Substitutions in a nanobody against 5-carboxymethyl-2-hydroxymuconate Delta-isomerase

The target is 5-carboxymethyl-2-hydroxymuconate Delta-isomerase, with this sequence: MPQITVDYSAELDDSFDRRGFALALHPLVAETVTTKIAACKTRFRRVEDFVAGDAAAGDAVLHISIAMLPGRSEETKARLTSSVLELAAAHLGPGPDVTVHASAETRDLDPSYDKR

Its site runs from the end of a helix (S83 to L92) through a loop (G93 to T99) into a strand (V100, A102). Small and hydrophobic residues make up much of this surface, with two acids, E86 and D97.

The binder is a nanobody that starts as: QWQLVESGGGLVQAGGSLRLSCTASGFTISSYYMGWYRQTAGNEREWVAFISSSGNTYYADSVKGRFTISRDNAKNTVYLQMNSLKPEDTAVYYCAALDRDLFKWSHWGQGTPVTVSS

Computed backbone of the complex, before any changes:
Amino acid sequence: MPQITVDYSAELDDSFDRRGFALALHPLVAETVTTKIAACKTRFRRVEDFVAGDAAAGDAVLHISIAMLPGRSEETKARLTSSVLELAAAHLGPGPDVTVHASAETRDLDPSYDKR
Amino acid sequence: QWQLVESGGGLVQAGGSLRLSCTASGFTISSYYMGWYRQTAGNEREWVAFISSSGNTYYADSVKGRFTISRDNAKNTVYLQMNSLKPEDTAVYYCAALDRDLFKWSHWGQGTPVTVSS
């Protein structure tokens, strides 16, 4: 049931190992929140244009959203988001001279959530 | 002026072990995430192992169970213990530090070559 979305700037195309990240991410999520690897699904959305604040400097985004059924503790969620950012850093190799605005969050799936 | 200096590389037979060290000068590693990368000729650098500032460790699948990353903040040093070495582990190994404000690997060592003979 974890539905994972990764928004990443186009500038990171060559430095961010997306497939490697997802394959390492799924065991990490499954262990942290007590679910199955097969239930984890990750999609990547390439961000063509990104603006941070009022700055015109070189800025990139990397944002990870993990949607799960409700019921995990705040401690578990905080541990998950921290670990996810650490893993993302490991898969982000040398790249352009930009600031990468990295963030992660969990979301509770709406009660209407259904899957096949 | 900062520096990361790797040591401990060399020639080793398959199945053998090496311990790489990386010592920082000009900055302290305690608040940095630290990692090891490796590069073979004609290829891009490949992530090997990563240790967070709080000591959480992460490994590439190809080395999991054989390599161990550790840090000694008092000695300003990070280590990579490499056991059960394979010829495929032959590469130049680089130490790196992640700048958390920029979220990028901003400090790199010069590399230490490791050759694993069959």

Numbering is sequential along each chain and follows no antibody scheme. All structures and binding effects here are computed, and none is measured. Each variant is made from the best design so far and compared with it.

1. K104R/W105I changes two CDR3 residues: K104 forms a salt bridge with target D97, while W105 rests on target A89 and hydrogen-bonds to the backbone of A89 and L92. Applied to the starting design, the pair is predicted to favor binding and is kept. R104 retains the salt bridge, lies against D97 and adds a hydrogen bond to the target's V98 backbone, whereas I105 only grazes target L92 and G93. Arginine's extra hydrogen-bond donors may help, but neither substitution is tested alone here.

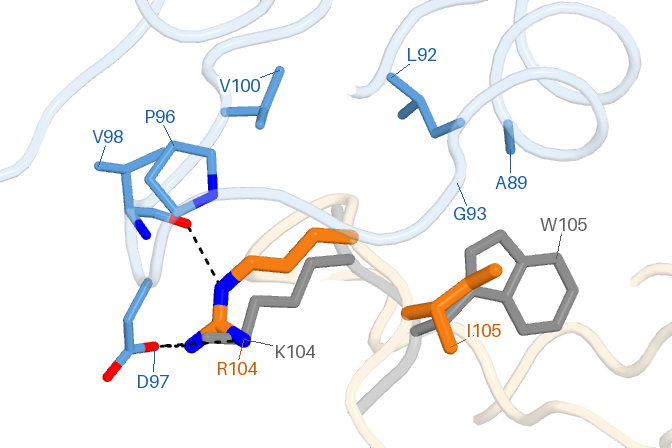
K104R/W105I near target A89, L92, G93, D97 and V98, with old side chains gray, new ones orange and target residues blue. The close-ups each come from a single predicted structure, whose polar contacts are dashed; the text follows the consensus of the predictions, so the two can differ.

2. F103L alters the CDR3 residue that sits against target A89, L92, V100 and A102. Checked in silico, it looks like a large downgrade and is dropped. Leucine reaches only V100 and A102, and binder S52 loses its hydrogen bond to target E86. The larger ring is probably needed to span helix and strand.

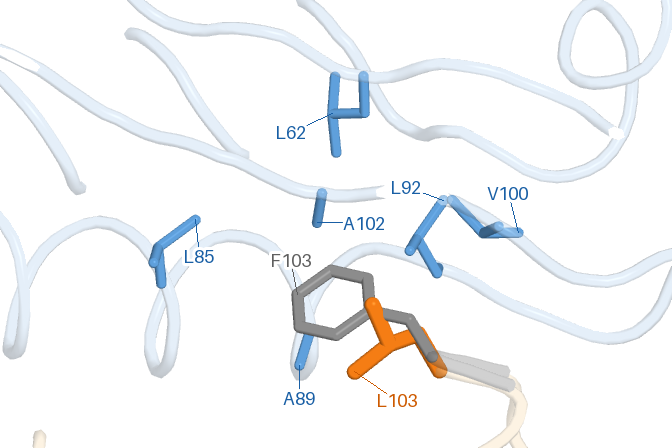
F103L among target L85, A89, L92, V100 and A102.

3. Y58F/F103E changes that same phenylalanine along with CDR2 Y58, which lies against target E86 and hydrogen-bonds to it. As a result, predicted affinity falls sharply, and the pair is discarded. No reliable pose emerges. Placing a charge in a hydrophobic patch is a plausible cause, though the missing hydroxyl may contribute.

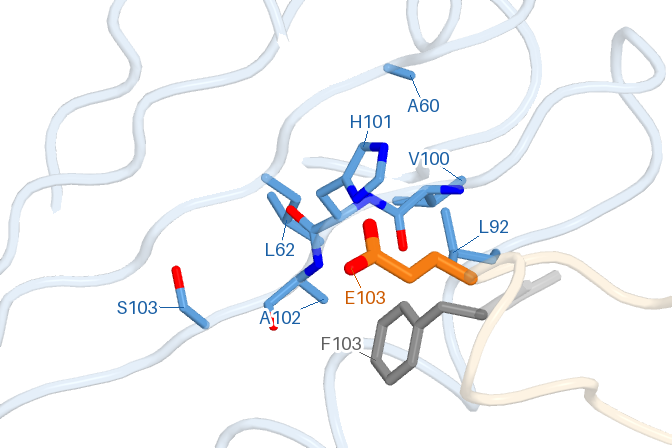
F103E laid onto the earlier design's pose, near target L62, L92, V100 and A102.

4. Y58R replaces the tyrosine touching target E86 with a positive side chain. Applied to the best design so far, it strongly disfavors predicted binding, so Y58 stays. The nanobody cannot be placed with confidence, which suggests that an opposite charge does not make up for the ring and its hydroxyl.

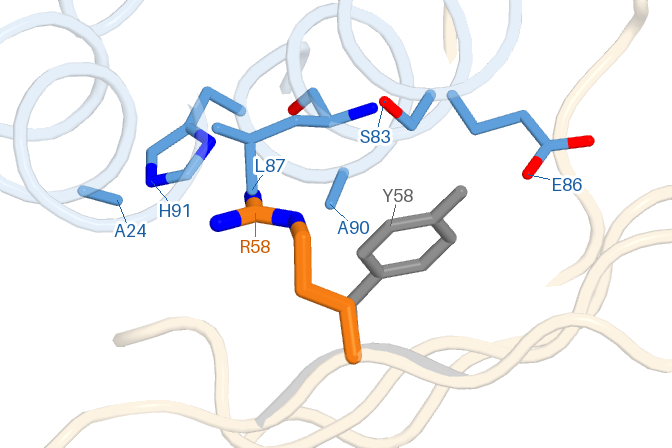
Y58R laid onto the earlier design's pose, near target E86, L87 and A90.

5. Y58F/L102I removes the hydroxyl that bonds to target E86 and reshapes CDR3 L102, which touches target T99 and pairs backbone to backbone with V100. In silico, this looks like a downgrade and is not kept. I102 preserves both contacts, while F58 lies against target E86 and L87 without the hydrogen bond. That lost bond is the likelier cause.

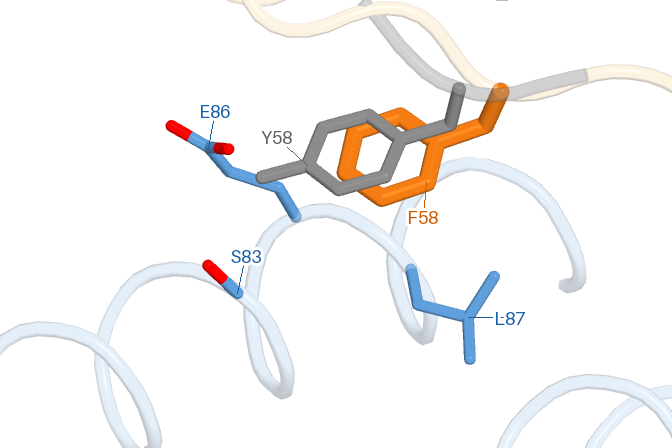
Y58F beside target S83, E86 and L87.

6. F50S/L102D replaces CDR2 F50, which covers target A89 and A90, and the leucine beside target T99 and V100. Predicted affinity decreases steeply as a result, and both are dropped. In a shifted pose, S50 only brushes A90 and D102 has no lasting contact. Lost hydrophobic cover and an added acid near an acidic site could each be responsible.

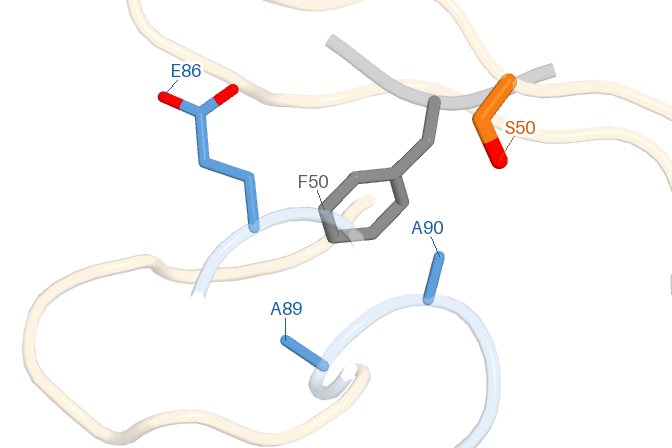
F50S beside target E86, A89 and A90.

7. S52K lengthens a CDR2 serine that touches and hydrogen-bonds to target E86. Applied to the best design so far, it is predicted to disfavor binding and is set aside. Lysine does form a salt bridge with E86, but the nanobody shifts toward target A24, P27 and E31, giving up packing on A89 and A90. The long side chain seems to fit only at the expense of helix contacts.

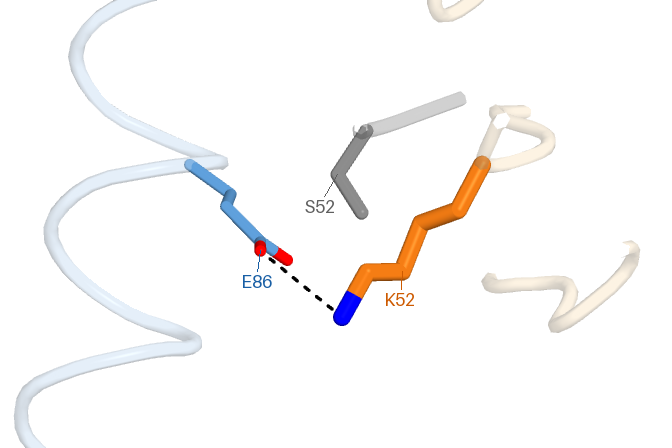
S52K beside target E86.

8. N56W/R104K replaces CDR2 N56, another hydrogen-bond partner of target E86, and the arginine that engages target D97 and V98. The computed result looks like a major downgrade, and neither is retained. There is no trustworthy pose to inspect. Since the starting design accommodates K104, suspicion falls on the bulky tryptophan.

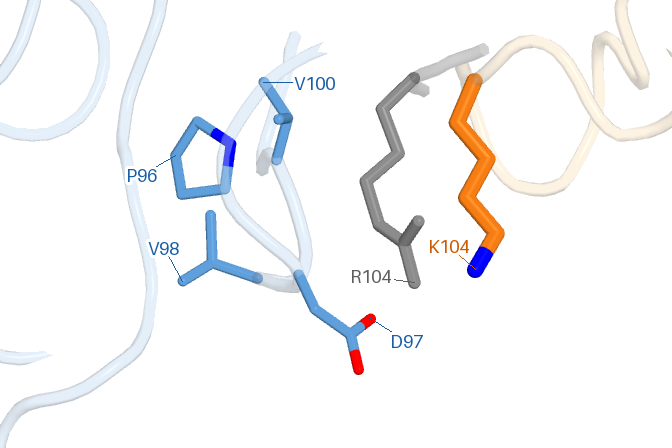
R104K near target P96, D97, V98 and V100.

9. Y33N shrinks a CDR1 residue that rests on target E86 and A89. As a result, predicted affinity increases, and N33 is carried forward. Asparagine hardly reaches E86, and the pose moves: binder W47 and Y58 meet target A24 and L28, while W47 and F50 lose contact with target A90. Binder E44 also nears the like-charged target D17. These mixed changes do not clearly explain the gain.

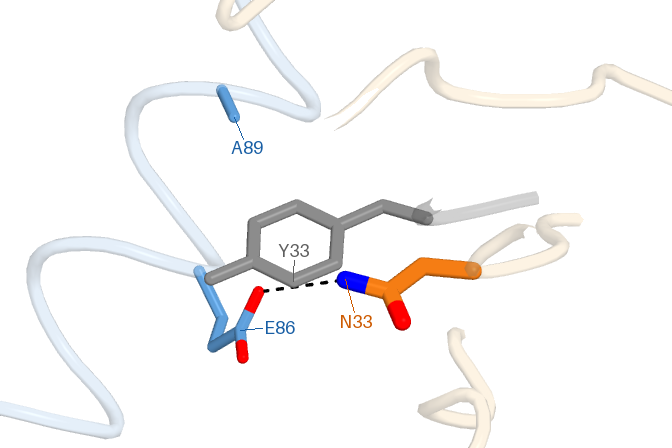
Y33N beside target E86 and A89.

10. L98Q/S106T changes CDR3 L98, which touches target A89 and A90, and S106, which has no stable contact. Applied together, they favor binding in the prediction and are both kept. Q98 hydrogen-bonds to the A89 backbone, while T106 remains without a partner. The pose shifts again, bringing framework Y37 and R45 onto target P94 and separating binder E44 from target D17. Any of these changes may help, and the credit cannot be divided between the substitutions.

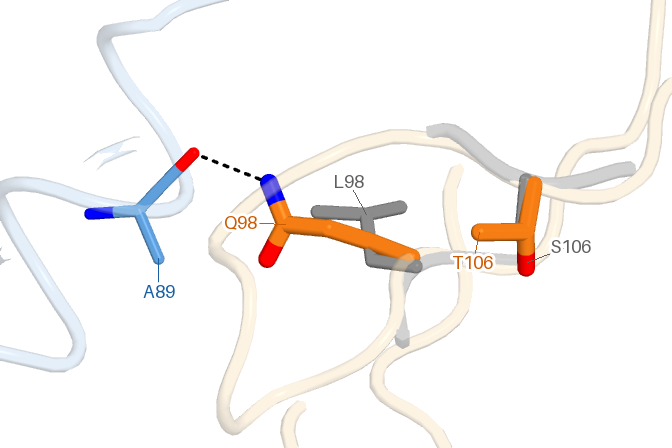
L98Q/S106T near target A89, with the old binder laid onto the new pose.

11. R100V replaces a CDR3 arginine that makes no persistent target contact. Checked in silico, it looks like a severe downgrade, so R100 stays. Valine makes none either, but binder Y37 and R45 lose target P94 as some helix contacts form. The effect is presumably indirect, perhaps through the shape of CDR3 or the loss of positive charge.

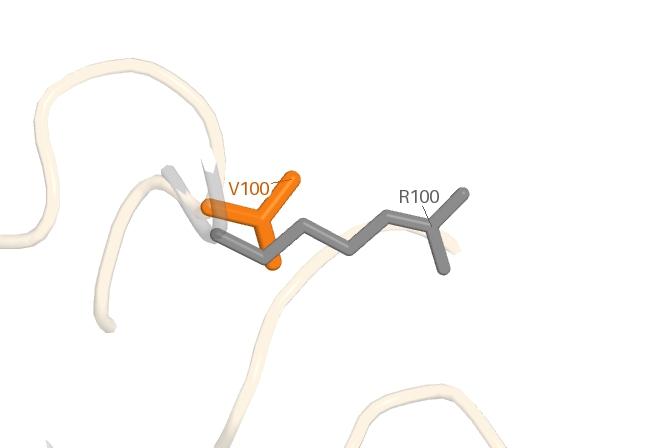
R100V, with no target residue close enough to be drawn.

12. L102T puts a small polar residue where leucine touches target T99 and pairs with the V100 backbone. Modelled affinity rises as a result, and T102 is adopted. Both contacts persist, and binder R104 regains its salt bridge with target D97, which had lapsed along the way. Threonine favors extended backbones and may suit the polar T99 better than leucine or isoleucine does, without aspartate's charge.

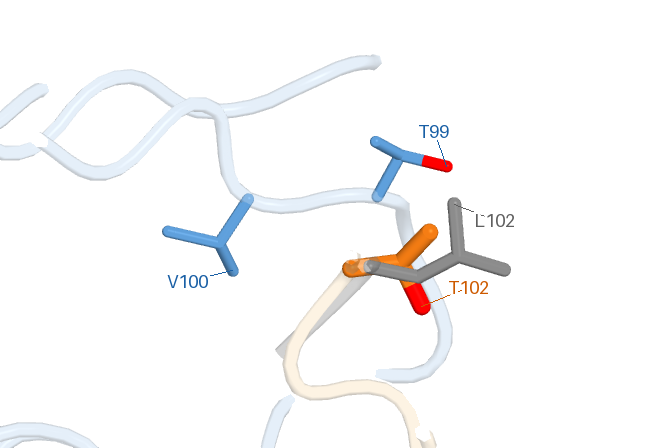
L102T beside target T99 and V100.

13. Y58Q replaces the tyrosine that now lies across target E86, L87 and A90 and still hydrogen-bonds to E86. Applied to the best design so far, it is predicted to disfavor binding heavily and is rejected. Glutamine keeps L87 and A90 but loses E86 altogether. As with phenylalanine and arginine, the likely shortfall is the lack of a hydroxyl held in place by a rigid ring.

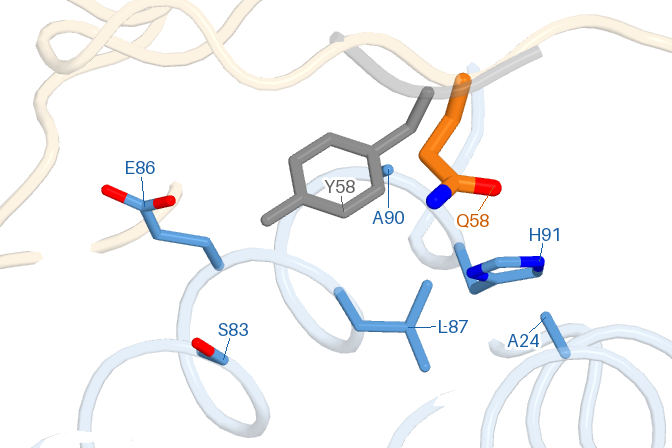
Y58Q near target E86, L87, A90 and H91.

14. I105R swaps out the isoleucine now resting on target P94. In silico, it looks like a downgrade, and I105 remains. Arginine hydrogen-bonds to the backbone of target L92 and G93 but leaves P94, and framework W47 loses target A90 and H91. The new polar bonds apparently do not repay the lost packing.

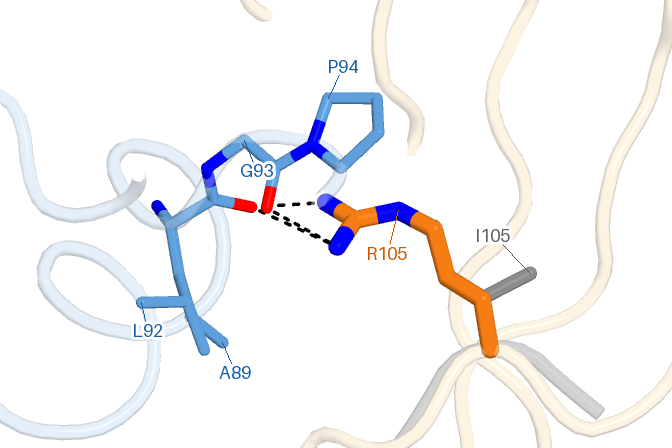
I105R near target A89, L92, G93 and P94.

15. R104K, this time alone, replaces the arginine that lies against target D97 and V98 and forms a salt bridge with D97. Predicted affinity holds about level, and the design keeps R104. Lysine touches both residues without the salt bridge, so that bridge seems to add little. This also points to N56W as the problem in variant 8, although the surrounding design has since changed.

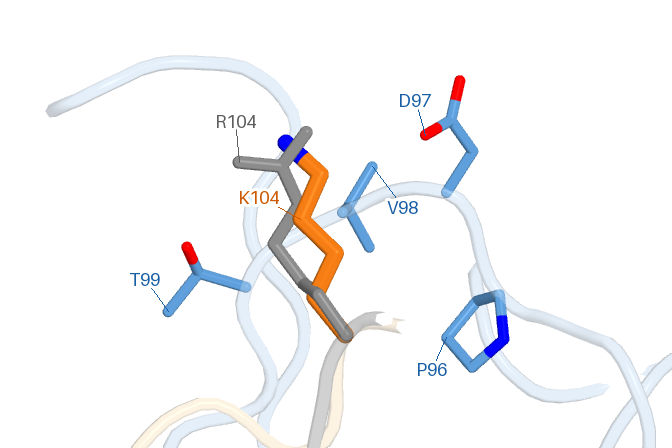
R104K near target P96, D97, V98 and T99.

16. R104Q/I105D changes the residues that contact target D97, V98 and P94. Checked computationally, the pair looks like a large downgrade and is discarded. Q104 hydrogen-bonds to the target backbone at D97 and V98, and D105 at G95, but the salt bridge and the isoleucine's packing are gone. Removing a positive charge and adding a negative one near D97 probably compounds the lost hydrophobic contact.

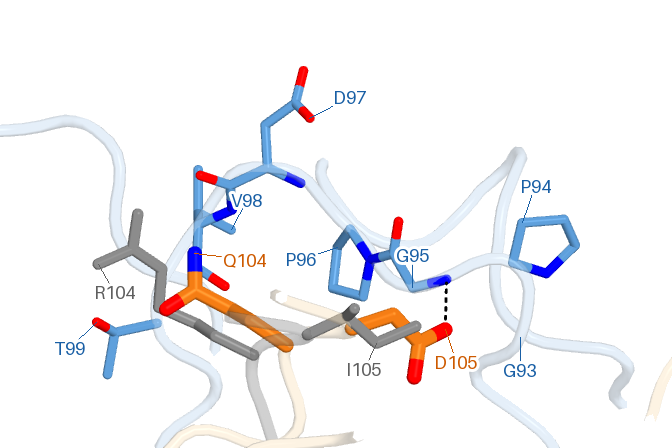
R104Q/I105D along the target loop from G93 to T99.

The best design overall is variant 12, which carries Y33N/L98Q/L102T/K104R/W105I/S106T. It is predicted to bind far better than the starting design, with a confidently modelled interface.

Its sequence is: QWQLVESGGGLVQAGGSLRLSCTASGFTISSYNMGWYRQTAGNEREWVAFISSSGNTYYADSVKGRFTISRDNAKNTVYLQMNSLKPEDTAVYYCAAQDRDTFRITHWGQGTPVTVSS

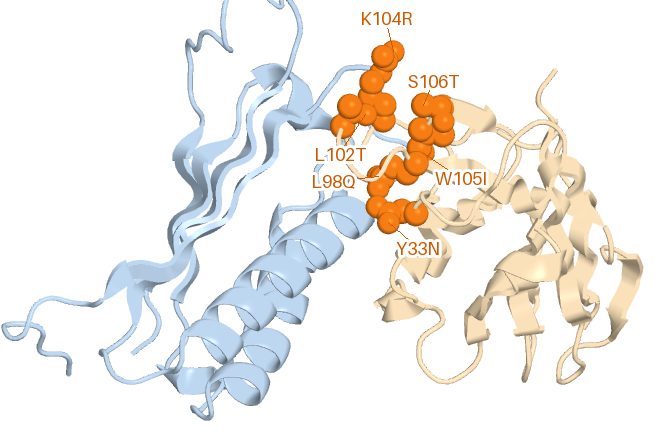
The whole final complex, with the target pale blue, the binder pale orange and side chains that differ from the start as orange spheres.

The predictions favor a binder that holds the target's helix, loop and strand together. On the helix, target E86 takes hydrogen bonds from neutral side chains at binder S52, N56 and especially Y58, while aromatic W47 and F50 cover target A89 to H91 and binder Q98 bonds to the A89 backbone. Between helix and strand, binder position 103 is best served by phenylalanine, with threonine at 102 beside it pairing with the strand. At the loop, the models prefer hydrophobic packing around target P94, from binder I105 and framework Y37, R45 and W108, and accept either arginine or lysine at 104 facing target D97. They also favor asparagine over tyrosine at binder position 33, and keeping R100 despite its lack of steady contact.

The same predictions argue against long positive side chains aimed at E86 and against trading hydrophobic packing at binder position 105 for backbone hydrogen bonds. Acids at binder positions 102, 103 and 105, serine at 50 and tryptophan at 56 also look unfavorable, though each is seen only alongside a second substitution.